# Ranking minibinder variants against a Streptomyces protein

The target is a peptidoglycan binding-like domain-containing protein from Streptomyces.

Target sequence: MNLLPARAAASAALTVSLLLGSAAAASAASAPAEPDLTGLSCGYDNRTPPPPVTLGAKGRTVMEARCLLTFWTGLQATEEEPRDVFGPDAESATRFFQEKRGLPGTGVVDAATWTELRHS

Starting binder sequence: QRLKKMTRKDREEFLRAARDFFEFFEYMEEEAGKPLDFERELRDYKKVLKARYGDKITDEEMEELLEEA

Modelled complex:
């Protein structure tokens, strides 16, 4: 019951930090910067890809997802679901869009969905 | 006039987006279980299309493409 080998992970992390082309940018804080987008972009979140967006999310990544969904589906913001809130309307638009593009209709803007939103 | 010309890829993109808009509107109307305001939604959607294509087609050409979709 009390087997917390969690301390087993406490051993010093011998950082074998040999970062090369596989650098998942964020981890290195490499300040690289500039997104290199091809296709559609709204400029609210230029990461490639942005993080996944799911029901209940808020913020600039949601603004990017909604802006791209607006282009493809006409999704509109309302007083109840403003442009920075990923609510039921955005989820429905995402499921619809996913199905039109042959993706699983999860309603979650995952990496594959981001690719399709930005690919014309 | 005829001077501005969308590329074939632009036209295909436009038609694909417009068809998805029309279908999504019907999808949302069915989910709502009541009529929604199509003219307002279309008017707002035309602003989106103008922002992307407005220097490549006239308003009249945009209306023709929307009718084709």
């Amino acid at each position: 019951m009390n087997l917390l080998p969690a301390r087993a992970a406490a051993s010093a992390a011998l950082t074998v930090s040999l970062l090369l082309g596989s650098a998942a940018a964020a981890s290195a804080a490499s300040a690289p910067a500039e997104p290199d987008l091809t296709g559609l972009s709204c400029g609210y979140d230029n990461r490639t890809p942005p993080p996944p967006v799911t029901l209940g999310a808020k913020g600039r990544t949601v603004m990017e997802a909604r802006c791209l969904l607006t282009f493809w589906t006409g999704l509109q913001a309302t007083e109840e679901e403003p442009r920075d809130v990923f609510g039921p309307d955005a989820e429905s638009a995402t499921r619809f869009f996913q199905e039109k593009r042959g993706l699983p209709g999860t309603g979650v803007v995952d990496a594959a969905t981001w690719t399709e939103l930005r690919h014309s | 006039q005829r001077l501005k010309k969308m590329t074939r890829k632009d036209r295909e993109e436009f038609l694909r987006a417009a068809r998805d808009f029309f279908e999504f509107f019907e999808y949302m109307e069915e989910e709502a279980g009541k009529p929604l305001d199509f003219e307002r939604e279309l008017r707002d959607y035309k602003k989106v299309l103008k922002a992307r294509y407005g220097d490549k087609i006239t308003d009249e050409e945009m209306e023709e493409l929307l009718e084709e979709a």

All structures and outcomes here are computed predictions, and none comes from a binding experiment.

## Trial 1

What does A17K/Y27E do, given that binder Ala17 rests against target Phe71 and Trp72, and binder Tyr27 against target Phe96?

The variant ranks far worse than the starting design, which remains the incumbent. No reliable bound arrangement emerges. Both mutations put charge against aromatic surface, and lysine may also be too long for the alanine's space.

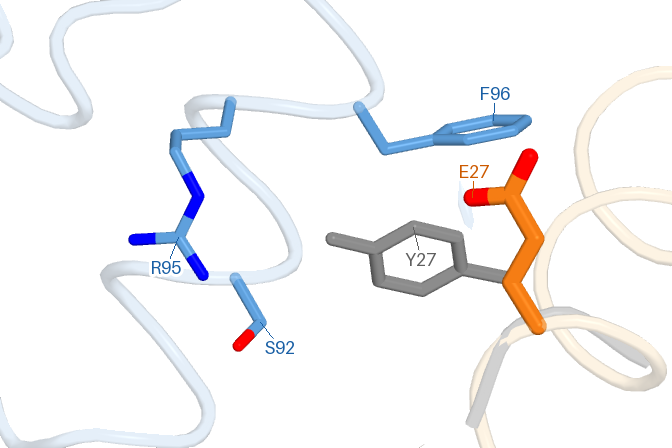
Y27E is overlaid on the earlier pose, with the old side chain gray, the new one orange, and target Ser92, Arg95 and Phe96 blue. The close-ups each come from a single predicted structure, whose polar contacts are dashed; a bond that most other predictions lack is treated as absent in the text.

## Trial 2

Binder Arg16 lies against the like-charged target Arg101, while binder Phe24 touches target Thr73, Ala93 and Phe96. How does R16W/F24Y fare?

It ranks better and becomes the incumbent. In a shifted pose, Trp16 meets target Trp72, Arg101 and His119, and Tyr24 adds a hydrogen bond to the backbone of target Ala93. Binder Asp20 switches its salt bridge from target Lys100 to Arg101. Replacing charge repulsion with aromatic packing is a plausible benefit, though neither mutation is tested alone.

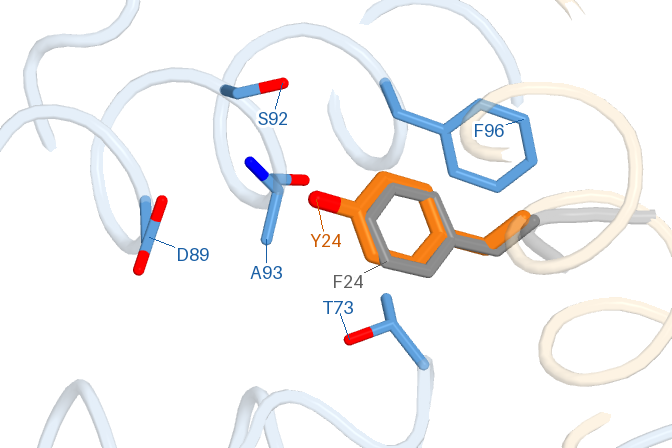
F24Y appears near target Thr73, Ala93 and Phe96, with the old binder overlaid on the new pose.

## Trial 3

What follows from F38Y/Y45F? Binder Phe38 has no lasting target contact, whereas binder Tyr45 touches target Gly74 and hydrogen-bonds to the backbone of target Phe71.

The pair is far inferior by the score, and the binder cannot be placed with confidence. Phenylalanine lacks the hydroxyl for that hydrogen bond, a likely cost, although the new hydroxyl at position 38 could also disturb the binder's fold.

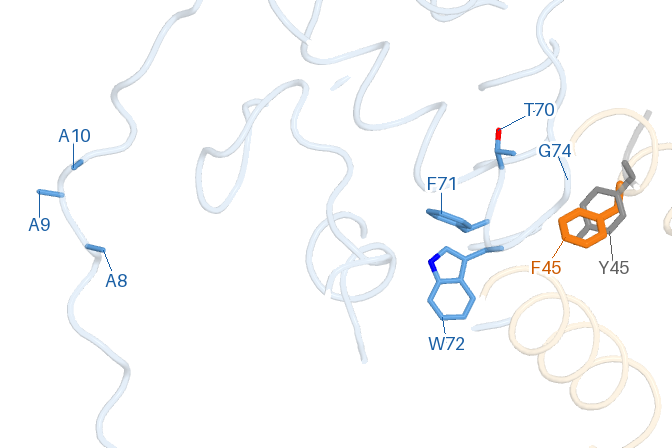
Y45F is shown with target Thr70, Phe71, Trp72 and Gly74.

## Trial 4

Binder Asp37 sits in a loop without steady target contact, and binder Val48 leans on target Thr70 and Phe71. Where does D37L/V48E rank?

It ranks far worse, with no dependable model of the complex. Glutamate at position 48 probably pays to shed water against a largely nonpolar patch, though the loop mutation may contribute.

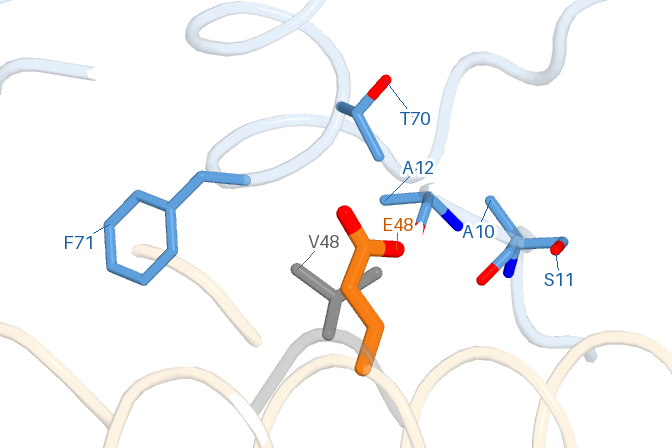
V48E is superimposed on the earlier pose beside target Thr70 and Phe71.

## Trial 5

How does F25N/D44S compare, when binder Phe25 makes no steady target contact and binder Asp44 only grazes target Gln76?

By the score it is far inferior. The pose shifts, yet contacts at both positions are essentially unchanged and do not explain the drop. Phe25 may support the binder's own core in a way that polar asparagine cannot.

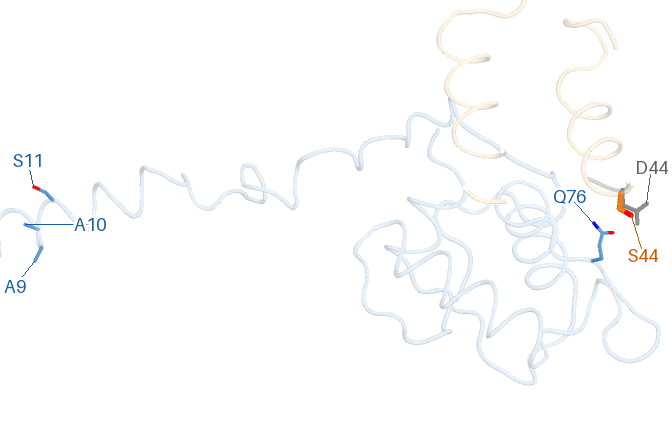
D44S is shown near target Ala9, Ala10, Ser11 and Gln76.

## Trial 6

Binder Glu41 brushes target Gly74 and Gln76, binder Asp44 also brushes that glutamine, and binder Leu42 has no regular target partner. What does E41N/L42F/D44R bring?

The variant ranks far worse, and its placement is uncertain. So few original contacts offer little explanation. The altered charge or the bulkier residue at position 42 might unsettle the binder's second helix.

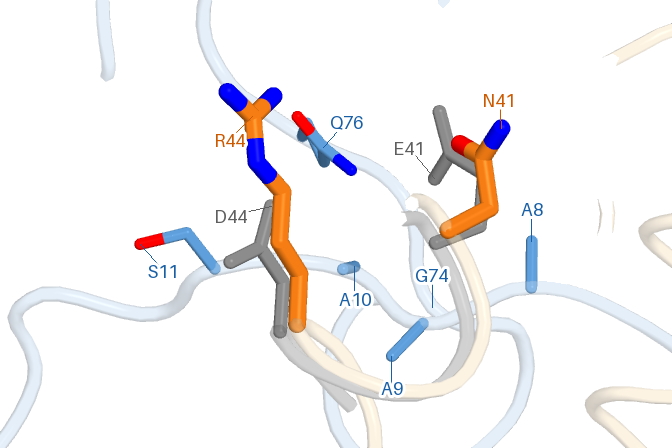
E41N/D44R is overlaid on the earlier pose near target Gly74 and Gln76.

## Trial 7

What happens with M6F/D20Y/A32V? Binder Asp20 forms a salt bridge with target Arg101, while binder Met6 and Ala32 have no lasting target contacts.

This combination is superior by the score and is carried forward. Tyr20 nestles among target Trp72, Phe97, Lys100 and Arg101, hydrogen-bonding to the arginine. The pose shifts, and binder Lys34 gains a salt bridge with target Asp89. Binder Phe6 makes no steady contact, and Val32 only skims target Ser92. Tyrosine plausibly suits this mix of rings and long basic side chains, but the gain belongs to the three mutations together.

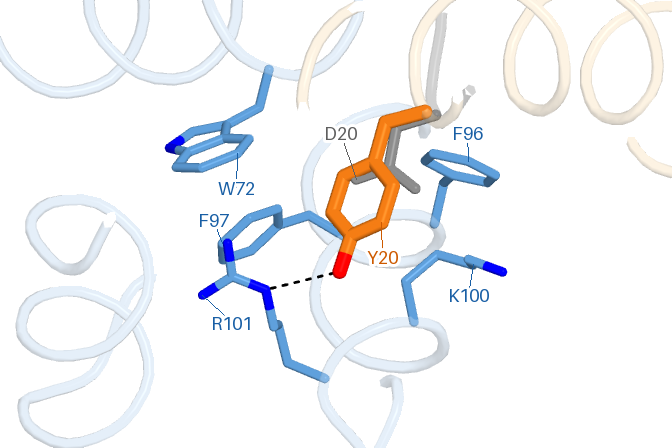
D20Y is shown among target Trp72, Phe96, Phe97, Lys100 and Arg101.

## Trial 8

Binder Tyr24 now touches target Thr73, Ala93 and Phe96 without its earlier hydrogen bond, and binder Phe25 still has no steady target partner. How does Y24F/F25I do?

It ranks better and takes over as incumbent. The restored Phe24 keeps the same neighbours, Ile25 makes no steady target contact, and binder Tyr20 now also reaches target Phe96. Dropping an unused hydroxyl may help, as may repacking within the binder.

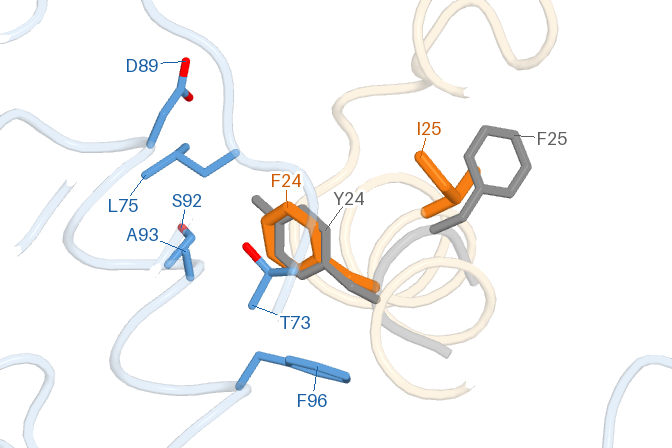
Y24F/F25I is shown with target Thr73, Leu75, Ala93 and Phe96.

## Trial 9

What is the effect of E13Q/E26Q? Binder Glu13 touches target Phe71 and Ser120, hydrogen-bonding to the serine, while binder Glu26 has no persistent target contact.

The variant ranks about the same, so the incumbent stays. Gln13 keeps the packing but loses the hydrogen bond, suggesting that neither this bond nor the two charges matter much.

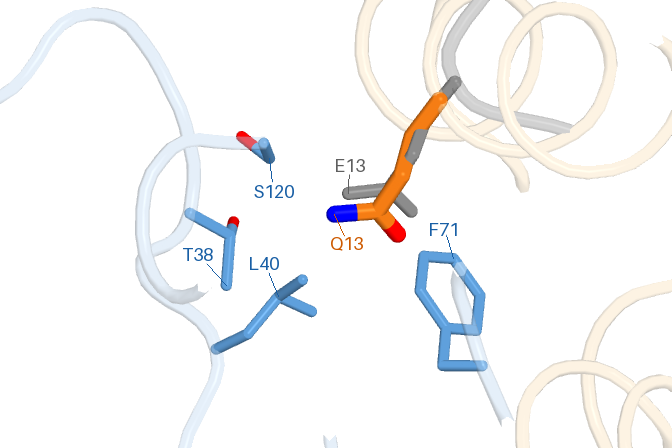
E13Q appears beside target Thr38, Leu40, Phe71 and Ser120.

## Trial 10

Binder Phe24 sits on target Thr73, Ala93 and Phe96, binder Tyr53 meets target Phe71, and binder Glu26 lacks a steady partner. Where does F24I/E26Y/Y53H land?

It is far inferior by the score and yields no trustworthy pose. Branched isoleucine may fill the flat ring's space poorly, and histidine offers target Phe71 a smaller, more polar partner.

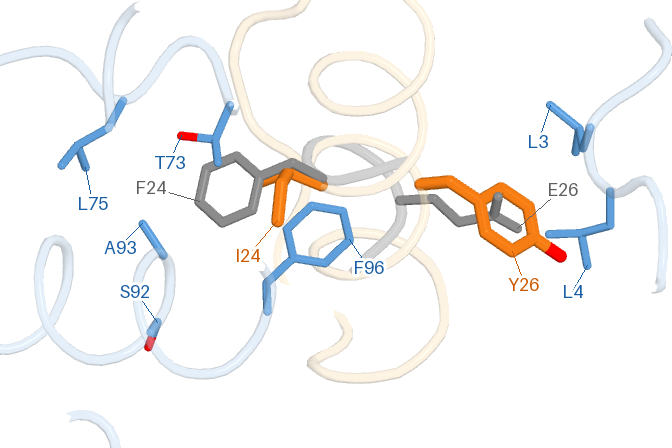
F24I/E26Y is laid over the earlier pose near target Thr73, Ala93 and Phe96.

## Trial 11

How does Y20I/F21L perform? Binder Tyr20 contacts target Trp72, Phe96, Phe97, Lys100 and Arg101, and binder Phe21 covers target Thr73 and Gly74.

The pair ranks far worse. Ile20 retains only target Phe96, Leu21 hardly reaches its neighbours, and binder Trp16 and Ala17 lose packing too. Hydrophobic character alone seems insufficient without the reach of the rings.

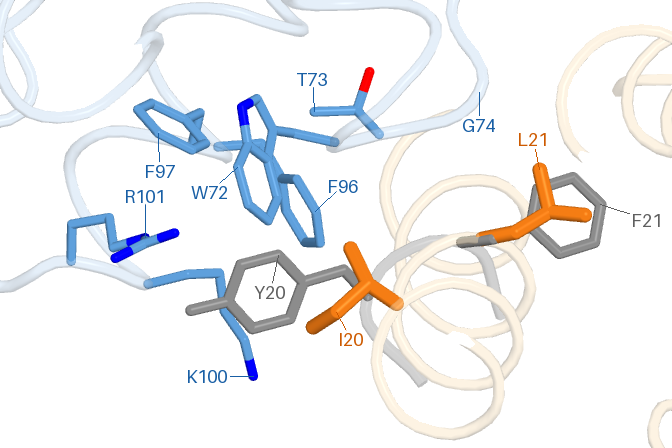
Y20I/F21L is shown with target Trp72, Thr73, Gly74, Phe96 and Arg101.

## Trial 12

Binder Glu23 lies along target Phe96 and forms a salt bridge with target Lys100, while binder Phe24 meets target Thr73, Ala93 and Phe96. What comes of E23W/F24I?

The result ranks far worse, with no convincing docked arrangement. Tryptophan cannot make the salt bridge. Isoleucine at position 24 is again suspect, though again it is not tested alone.

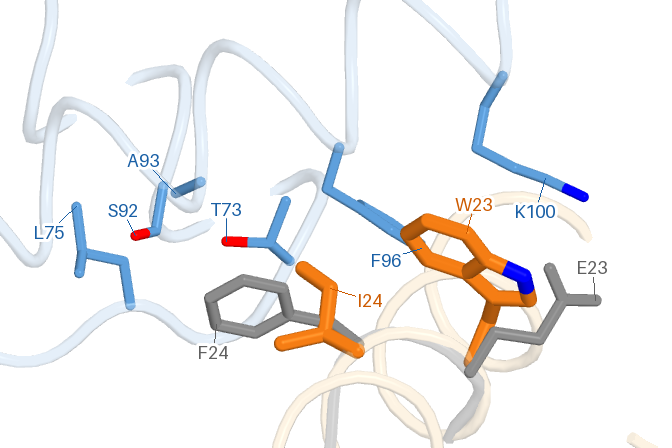
E23W/F24I is superimposed on the earlier pose by target Thr73, Phe96 and Lys100.

## Trial 13

What does Y20V/R52V do, with binder Tyr20 spanning the site between target Trp72 and Arg101, and binder Arg52 resting on target Leu40 and Phe71?

It proves far inferior by the score. The pose shifts, and Val52 finds target Leu37 and Phe71, but Val20 touches only target Phe96. As in trial 11, a short branched side chain probably leaves much of the tyrosine's site empty.

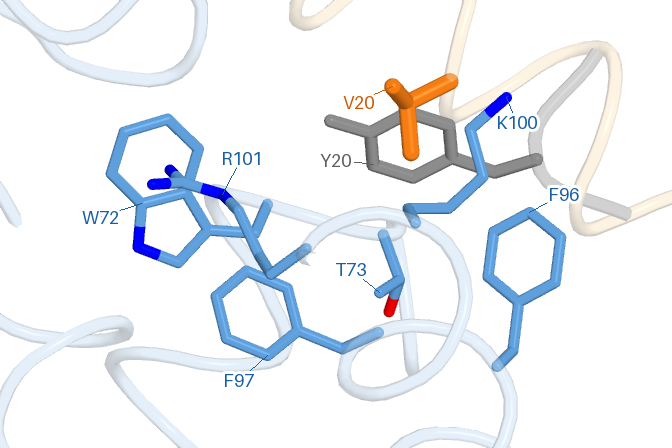
Y20V appears among target Trp72, Phe96, Phe97, Lys100 and Arg101.

## Trial 14

Binder Glu26 has no steady target contact, and binder Glu41 lightly touches target Gly74 and Gln76. How does E26I/E41Y compare?

It ranks worse. Tyr41 nevertheless gains packing and a backbone hydrogen bond with target Gln76, and binder Tyr45 gains packing against target Phe71. These contacts do not explain the result; the glutamates may serve the binder's own helices better than the replacements do.

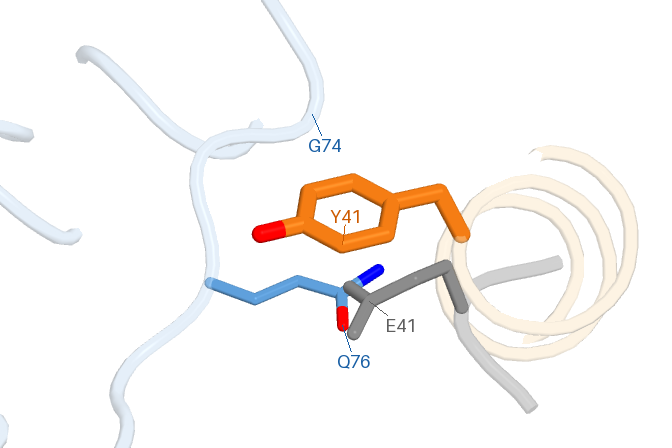
E41Y is shown beside target Gly74 and Gln76.

## Trial 15

Where does Y20K/F24N/E41L rank? Binder Tyr20 and Phe24 cover target Phe96 and its surroundings, while binder Glu41 skims target Gly74 and Gln76.

It ranks far worse, and no bound position is predicted reliably. Two central rings give way to charged or polar groups, and lysine may also be repelled by target Lys100 and Arg101.

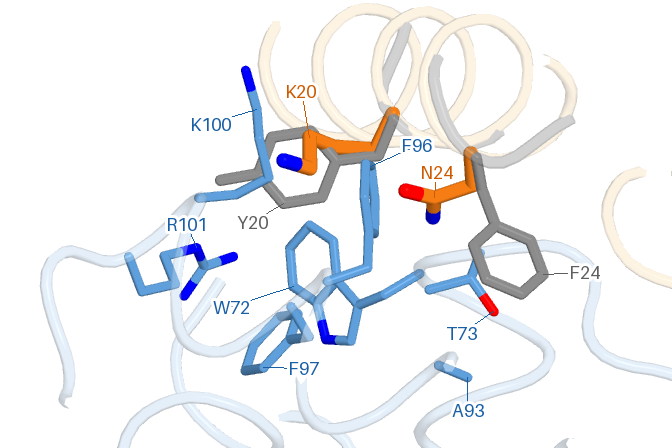
Y20K/F24N is overlaid on the earlier pose near target Trp72, Phe96, Lys100 and Arg101.

## Trial 16

Binder Phe21 touches target Thr73 and Gly74, binder Tyr27 meets target Ser92 and Phe96, and binder Asp44 rests on target Gln76. What follows from F21M/Y27H/D44Y?

By the score, the variant is far inferior. In a shifted pose, Met21 loses target Gly74, His27 loses target Ser92, and binder Tyr20 parts from target Phe96. Tyr44 adds target Thr70, but that gain at the edge apparently cannot offset thinner central packing.

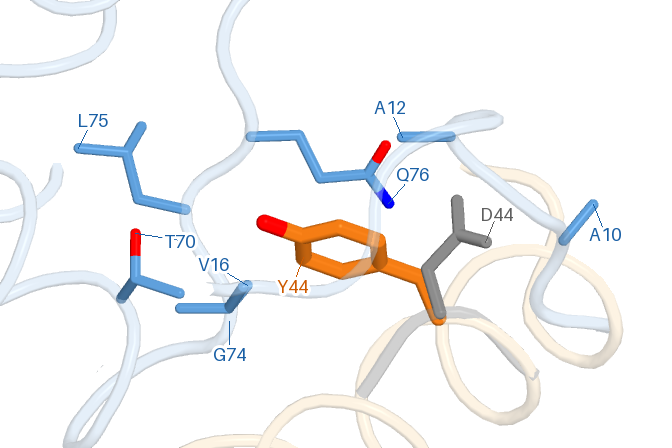
D44Y appears near target Thr70 and Gln76, with the old binder overlaid on the new pose.

## Trial 17

How does F24M/Y45M fare? Binder Phe24 fits against target Thr73, Ala93 and Phe96, and binder Tyr45 touches target Gly74 while bonding to the backbone of target Phe71.

It ranks far worse, leaving the pose unresolved. Flexible methionine supplies neither a flat ring nor a hydroxyl, and either loss could be responsible.

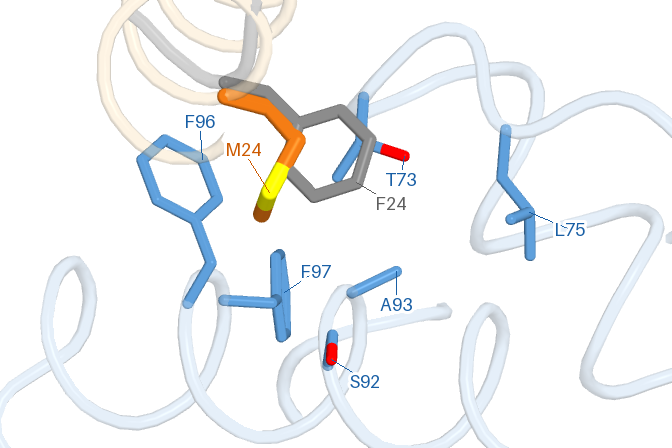
F24M is laid over the earlier pose beside target Thr73, Ala93 and Phe96.

## Trial 18

Binder Phe21 and Tyr45 meet the target stretch from Phe71 to Gly74, and binder Tyr27 lies on target Ser92 and Phe96. What does F21T/Y27T/Y45L do?

It is far inferior by the score, with no credible placement on the target. Removing three rings and the hydrogen bond to the target backbone probably strips away too much of the interface.

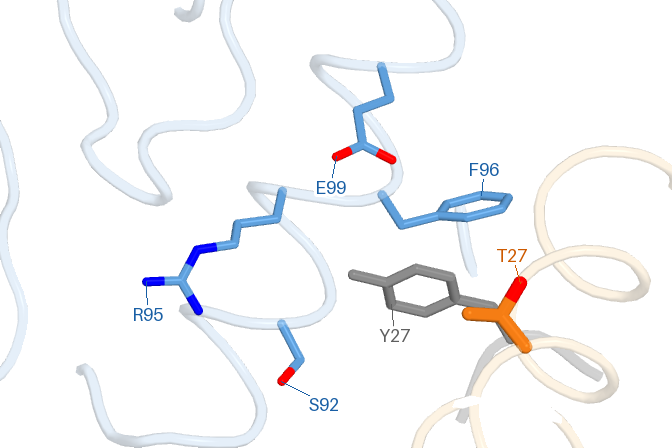
Y27T is superimposed on the earlier pose near target Ser92, Arg95, Phe96 and Glu99.

## What the target wants from a binder

The best design is the incumbent from trial 8, which ranks far better than the start and has a confidently predicted interface. It carries M6F/R16W/D20Y/F25I/A32V.

Final binder sequence: QRLKKFTRKDREEFLWAARYFFEFIEYMEEEVGKPLDFERELRDYKKVLKARYGDKITDEEMEELLEEA

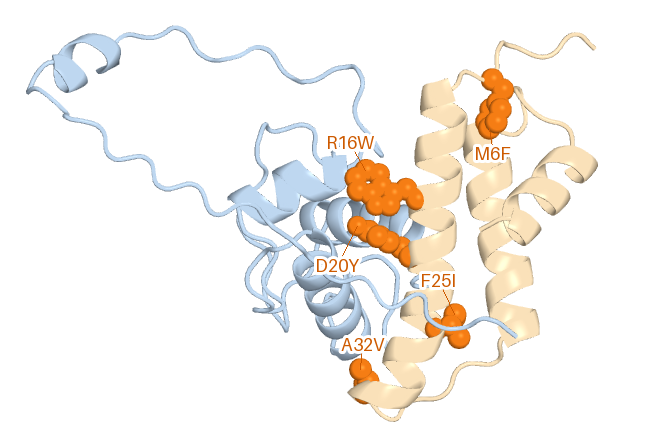
The final complex shows the target in pale blue and the binder in pale orange, with side chains that differ from the start as orange spheres.

The predictions favor an aromatic face on the binder's first helix. Trp16 and Tyr20 meet target Trp72 and Arg101, binder Phe21 covers target Thr73 and Gly74, and binder Phe24 and Tyr27 lie against target Phe96. Among these rings, the binder's small Ala17 fits against target Phe71 and Trp72. At the margins, binder Glu23 and Lys34 pair with target Lys100 and Asp89, respectively.

On the second helix, they favor Tyr45, whose hydroxyl can bond to the target backbone, nonpolar Val48 beside target Thr70, and binder Arg52 and Tyr53 against target Phe71. Binder position 25 appears to need a hydrophobic side chain despite making no steady target contact.

Because mutations come in groups, these preferences are inferences. The rankings argue against replacing the central rings with smaller or aliphatic side chains, putting charge at binder positions 17, 27 or 48, and removing the Tyr45 hydroxyl. Extra contacts around target Gln76 do not ensure better predicted binding.